A site that mixes beta strands, oily side chains and charged groups poses a chemical problem: a binder has to cover the nonpolar surface without leaving polar atoms buried and unpaired. A 124-residue nanobody faced such a site on a bacterial DUF2835 domain-containing protein. All structures here were computed, and the effects on binding were predicted from them rather than measured.

The target: MKLQYCFSAYLAREKCLLYYQGIIRYVVVTADSGERIQLALKHFQPFFSDVGLKGRFRLSLLENGAFGKLEKIN

The starting nanobody: QLQLVESGGGLVQAGGSLRLSCTASGRIYAMGWFRQGPGKEREFVASIRWSSGSTYYADSVKGRFTISRDNAKNTLYLQMNSLKSEDTAVYYCAKTLNDSSDLREAFGGGIVVWGKGTRVTVSS

Structure prediction before any mutation:
Amino acid sequence: MKLQYCFSAYLAREKCLLYYQGIIRYVVVTADSGERIQLALKHFQPFFSDVGLKGRFRLSLLENGAFGKLEKIN
Amino acid sequence: QLQLVESGGGLVQAGGSLRLSCTASGRIYAMGWFRQGPGKEREFVASIRWSSGSTYYADSVKGRFTISRDNAKNTLYLQMNSLKSEDTAVYYCAKTLNDSSDLREAFGGGIVVWGKGTRVTVSS
């Protein structure tokens, strides 16, 4: 079972504001391996800046497929 | 691979029928269909819990659409009958990567894998 996914994620500042307002809760990212993965935006919150979200990330899953951790690689 | 492959979309006259399919790989806890019409947000259509076979439908499609699965082929189906122009959309297959309690809206905030979508156009 594949347990790690790497991807680029971008979220404009306006979308980050919508998250804090409770209007949006999820983002869909495309893994380097091709999967379109929906993640809760709460996992990206440590990486938000005043200009939004932009970076390279690695998602690690637990063996049962549940969320493990999210790391910013760049 | 955890890729989802949809098929079965196309052009159909109002009142007609289409059958969508979606083949998944790996473990399946639940799968479902969502759609996005022109200028609209993606909306829930139907879902099925893989183990129990329990099904859930949006009110707009109840009685017209039937979701089903084939466990042996890891394949999800959507039988769409009595199609209307408002059913015109790109239909997306979705699969949860973990067990989730809410199968209606965004699969209850679990980690979800989305297909590329298949276009359905219903003409008058």

Residues are numbered sequentially along each chain, not by an antibody scheme. In the starting model, binder V112 and W114 paired backbone to backbone with target Q38 and R36, respectively.

## Candidate 1: L97Y/A106D/I111A

Binder I111 rested against target L39 and F67, binder L97 grazed target L61, N64 and G65, and binder A106 had no steady partner. L97Y/A106D/I111A was predicted to weaken binding greatly. The variant could not be placed reliably on the target. Trimming I111 may have cost hydrophobic contact, but the three effects could not be separated.

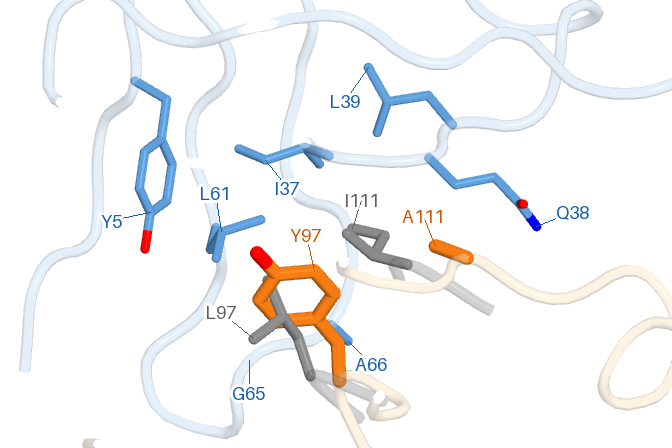
L97Y and I111A overlaid on the earlier pose, with old side chains gray, new ones orange, and target residues, including L39 and L61, blue. Here and below, any dashes link polar atoms that lie close in one sampled model; the discussion ignores those that don't recur across predictions.

## Candidate 2: N98Y/S101A/G108Y

Binder N98 lay against target A66, binder G108 brushed target Y26, and binder S101 made no lasting contact. N98Y/S101A/G108Y yielded a binder expected to grip the target less firmly than the running best, still the starting design. No dependable arrangement emerged, perhaps because two new aromatic rings were hard to accommodate.

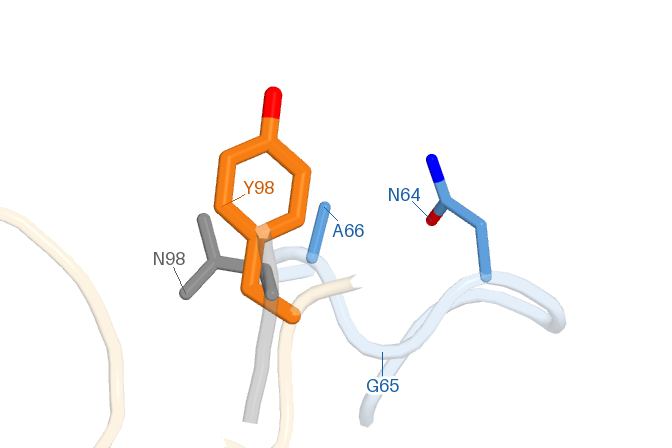
N98Y beside target N64, G65 and A66.

## Candidate 3: Y29L/G109Y/G110R

Binder Y29 hydrogen-bonded to the backbone of target N64, while binder G109 and G110 skimmed target Y26 and Q38, respectively. Per the model, binding after Y29L/G109Y/G110R moved downward. The geometry was left uncertain. Losing the tyrosine or crowding the glycine-rich loop could each have contributed.

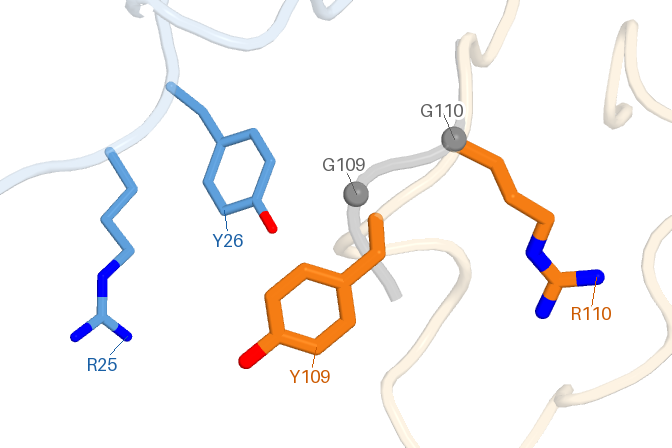
G109Y and G110R near target R25 and Y26.

## Candidate 4: G109D

Binder G109 had only a glancing contact with target Y26. Engineered into the running best, G109D tightened predicted binding. The aspartate formed a salt bridge with target R25, although binder L2 lost its contact with target E35. Pairing a negative carboxylate with the positive arginine probably explained the gain. This design became the running best.

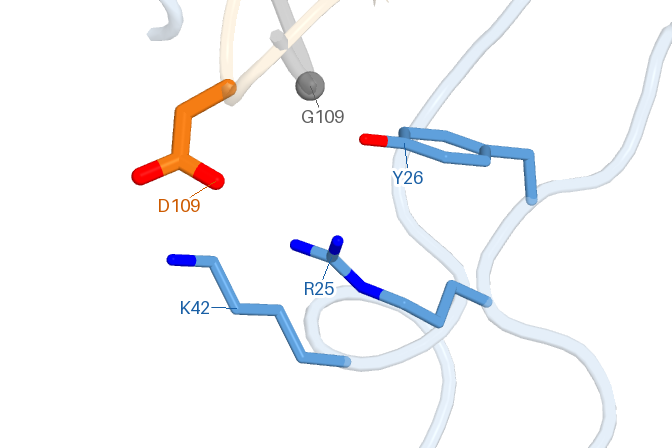
G109D with target R25, Y26 and K42.

## Candidate 5: G108M

The backbone of binder G108 now hydrogen-bonded to target Y26. Under G108M, modelled binding was worse. That bond survived, and the backbone of binder F107 gained one to target Q38, so the contacts did not explain the decline. Glycine allows backbone angles that other residues resist, which this version of the loop may have needed.

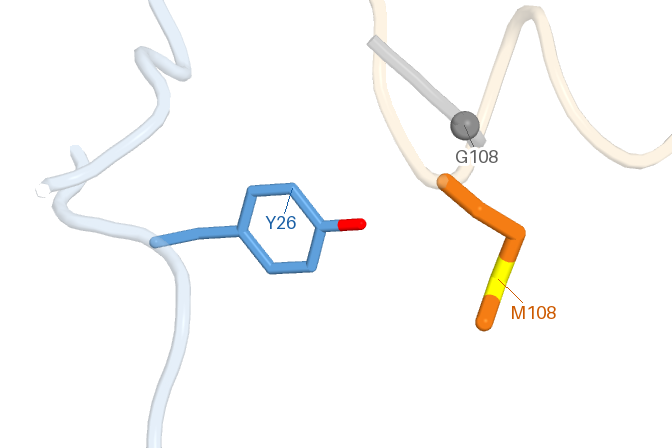
G108M next to target Y26.

## Candidate 6: I111F

Binder I111 still leaned on target L39 and F67. I111F sharply weakened computed binding, and the model found no convincing placement. Although both side chains are hydrophobic, the larger, rigid ring may not have fitted with the rest of the loop as it stood.

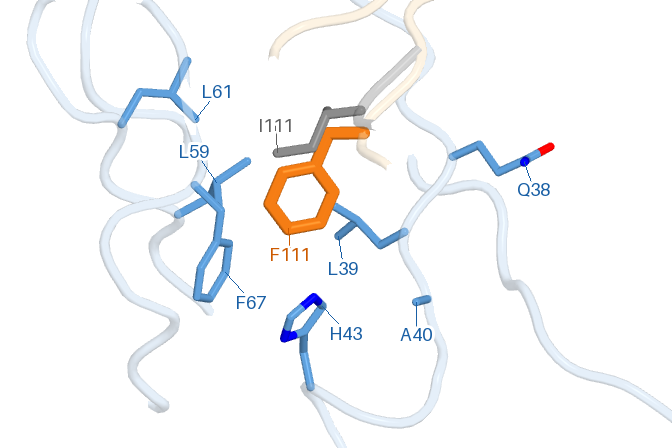
I111F among target L39, L59, L61 and F67.

## Candidate 7: S52G/G108M/I111F

Binder S52 had no regular target contact, binder G108 bonded to target Y26, and binder I111 met target L39 and F67. S52G/G108M/I111F produced a binder predicted to hold the target far less firmly than the running best. With no trustworthy complex to inspect, the simplest reading was that the other two replacements had not relieved the difficulty seen with I111F.

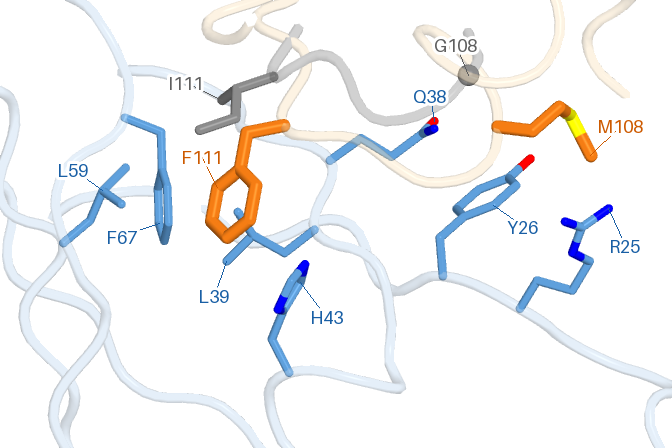
I111F and G108M with target Y26, L39 and F67.

## Candidate 8: L97Y

Binder L97 lightly touched target M1, L61, N64 and G65. After L97Y, the model put binding below that of the running best. Yet the tyrosine pressed against target L3, L61 and G65 and hydrogen-bonded to target Y5. These added contacts did not account for the result, though making room for the ring might have strained the loop.

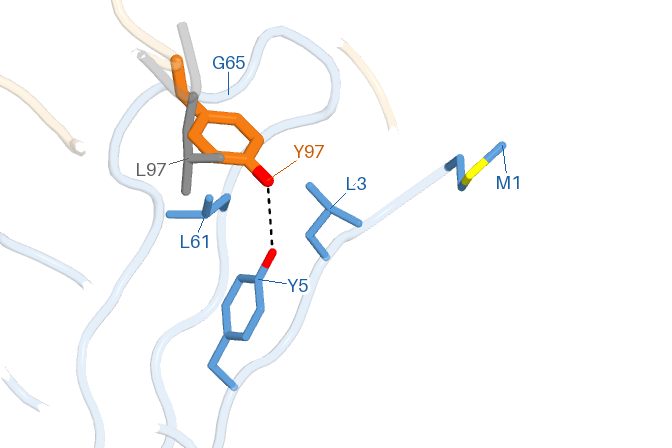
L97Y amid target L3, Y5, L61 and G65.

## Candidate 9: G108Y

Binder G108 reached target Y26 through a backbone hydrogen bond. Introduced into the running best, G108Y loosened predicted binding and left the nanobody's position in doubt. Tyrosine and methionine had now each fared worse alone, suggesting that bulk here carried a cost in this background.

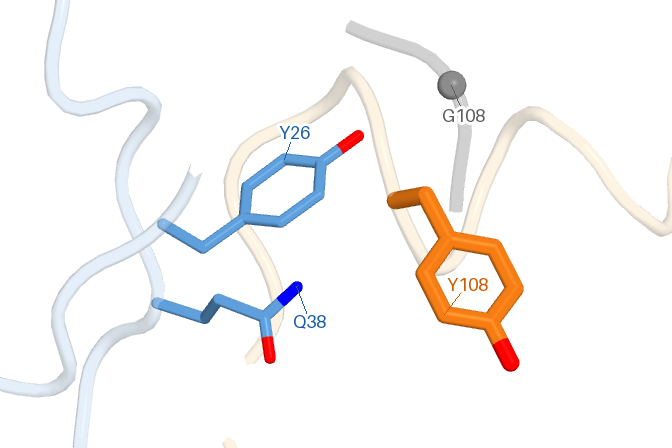
G108Y overlaid on the earlier pose, near target Y26 and Q38.

## Candidate 10: N98E/G108M/I111F

Binder N98 sat against target G65 and A66, binder G108 bonded to target Y26, and binder I111 contacted target L39 and F67. Under N98E/G108M/I111F, computed binding was better, and all three replacements joined G109D in the running best.

Binder F111 nestled among target I37, L39, L59, L61 and F67, a hydrophobic patch chemically suited to an aromatic ring. Binder L2 gained contacts with target E35, I37 and L61. Binder E98 only grazed target F67, as binder M108 did target Y26 and Q38.

G108M and I111F had lost ground separately and alongside S52G, so their effect evidently depended on context. N98E may have let the loop settle differently and seat the ring, but it was never tried alone, and the credit belonged to the combination.

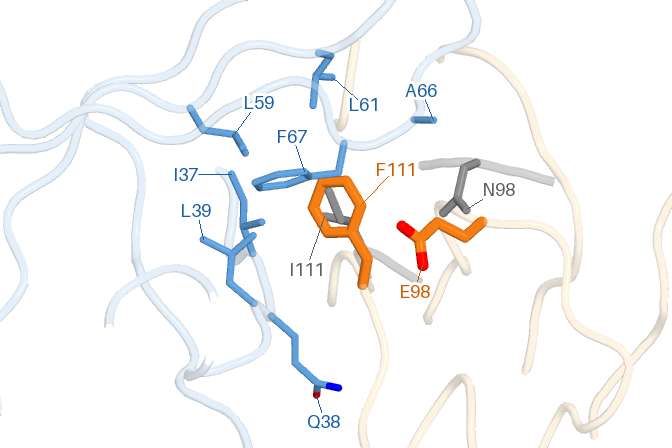
I111F and N98E with target I37, L39, L59, L61, A66 and F67.

## Candidate 11: V113D

Binder V113 made only faint contact with target R36. V113D severely weakened predicted binding, and no reliable complex emerged. An acid near an arginine can look attractive, but this position lay between binder V112 and W114, both paired with the target's backbone. Valine favors strand geometry much more than aspartate does, so the replacement may have unsettled that pairing.

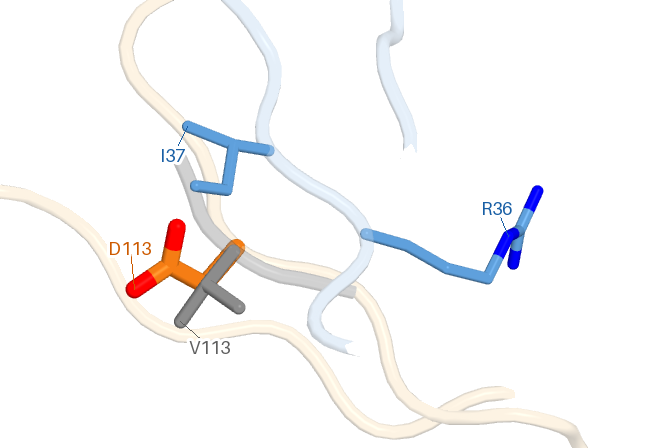
V113D overlaid on the earlier pose, beside target R36 and I37.

## Candidate 12: R27H/G110S/V113Q

Binder R27 and V113 brushed target N64 and R36, respectively, and the backbone of binder G110 hydrogen-bonded to target Q38. R27H/G110S/V113Q gave a binder expected to grip far less firmly than the running best.

The nanobody shifted. Its H27, S110 and L97 made backbone-to-backbone bonds with target N64, A40 and F67, respectively. Binder E98 hydrogen-bonded to target H43, and binder E105 formed a salt bridge with target R25. However, binder Q113 had no steady partner, binder L2 left target L61, and binder W114 lost its backbone bond to target R36. The new bonds apparently could not repay the disruption of the original arrangement.

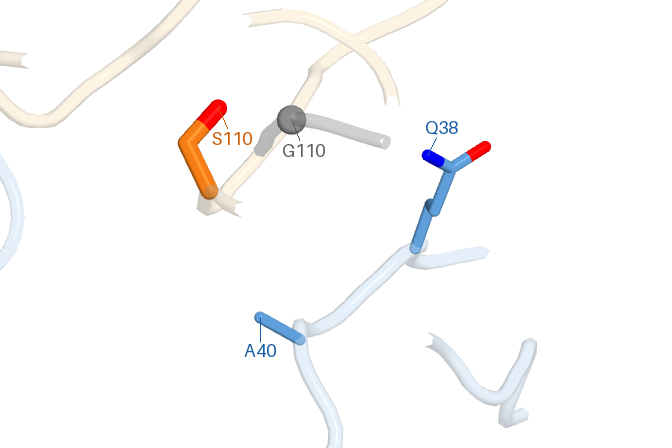
G110S with target Q38 and A40.

## Candidate 13: S52G

Binder S52 did not consistently touch the target. Per the model, binding after S52G moved upward, and the replacement was carried into the running best. The glycine had no steady partner either, so direct contacts offered no explanation. An indirect effect on loop shape was one possibility.

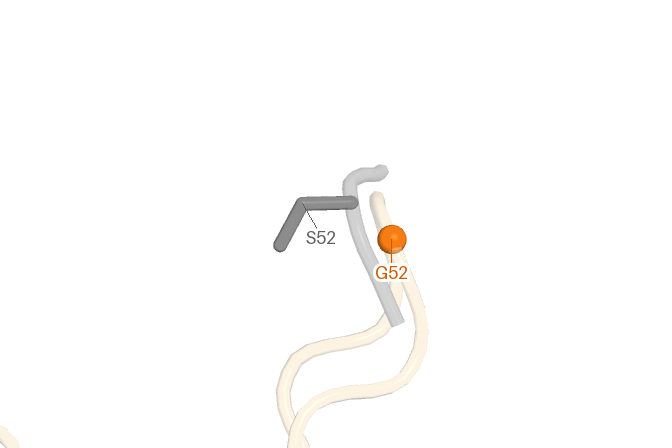
S52G, with no target residue close enough to be drawn.

## Candidate 14: E105R

Binder E105 lacked a stable contact with the target. Built into the running best, E105R roughly preserved predicted binding and was not kept. The arginine also stayed unengaged, which probably explained why reversing the charge mattered so little.

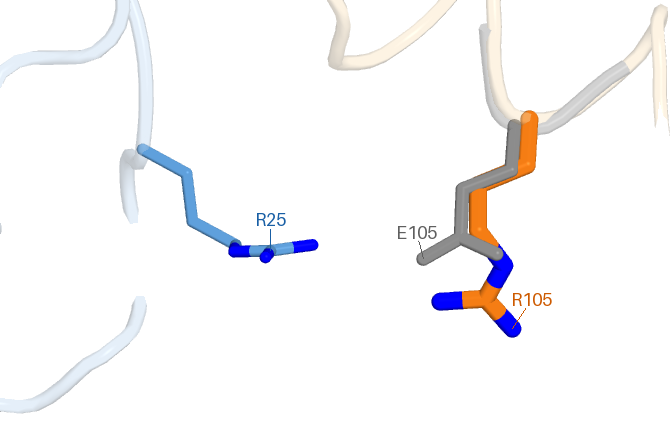
E105R shown with target R25.

## Candidate 15: E98D

Binder E98 no longer had a persistent target contact. Under E98D, modelled binding was essentially unaffected, and the glutamate stayed. The aspartate found no partner, though the backbone of binder Q1 gained a hydrogen bond to target Y5. The length of the acidic side chain seemed unimportant here.

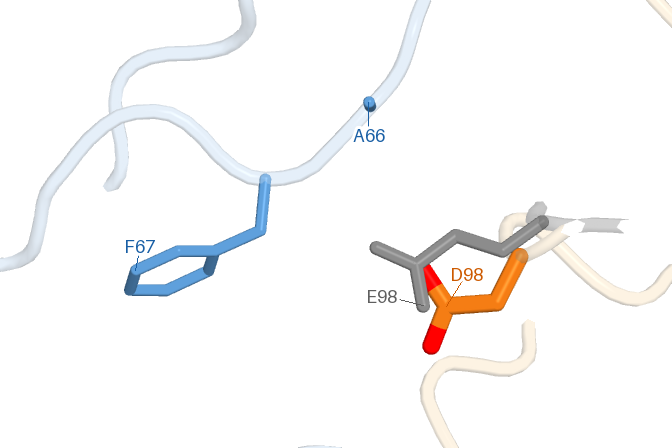
E98D shown with target A66 and F67.

## Candidate 16: G110F

Binder G110 used its backbone to hydrogen-bond with target Q38. G110F was predicted to weaken binding drastically, leaving no credible bound arrangement. Every candidate that replaced this glycine, whether alone or alongside other changes, had lost ground, suggesting that the loop needed its small size or backbone freedom.

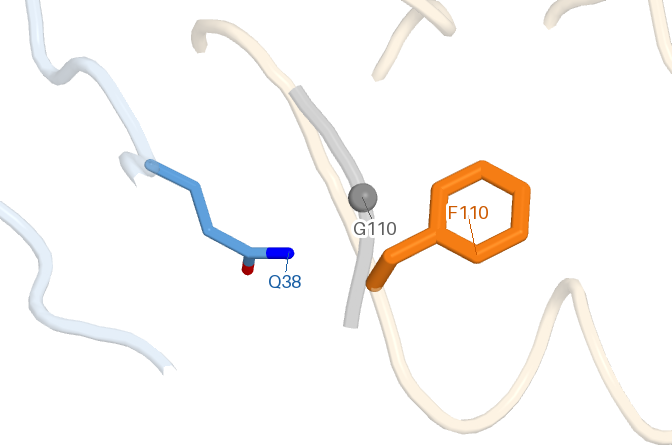
G110F overlaid on the earlier pose, next to target Q38.

## What the predictions favor

The best design overall came from candidate 13 and carried S52G/N98E/G108M/G109D/I111F. Its predicted binding was far better than that of the starting nanobody, and its interface was modelled with confidence.

Its sequence: QLQLVESGGGLVQAGGSLRLSCTASGRIYAMGWFRQGPGKEREFVASIRWSGGSTYYADSVKGRFTISRDNAKNTLYLQMNSLKSEDTAVYYCAKTLEDSSDLREAFMDGFVVWGKGTRVTVSS

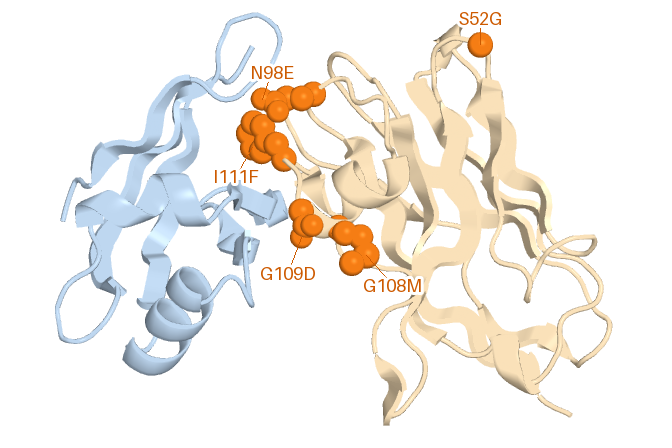
The whole final complex, with the target pale blue, the binder pale orange, and side chains that differ from the start as orange spheres.

The predictions favor a binder that pairs its backbone with target R36 and Q38. Binder V112 and W114 supplied that pairing, with a strand-friendly valine between them, while the backbones of binder F107 and G110 added hydrogen bonds to target Q38. Binder K116 lay against target R36.

They also favor an acid at binder position 109, facing target R25, and hydrophobic side chains at binder positions 2 and 111, covering the patch around target I37, L39, L61 and F67. Phenylalanine at 111 was favored only in company with M108 and an acid at 98, so these binder residues are best treated as a set. Glycine at binder position 52 helped in that setting without a steady contact of its own.

In the binder, the predictions argue against replacing G110, putting aspartate or probably glutamine at 113, placing tyrosine at 97, or enlarging 108 or 111 in isolation. Above all, they favor keeping the backbone pairing intact over collecting extra contacts elsewhere.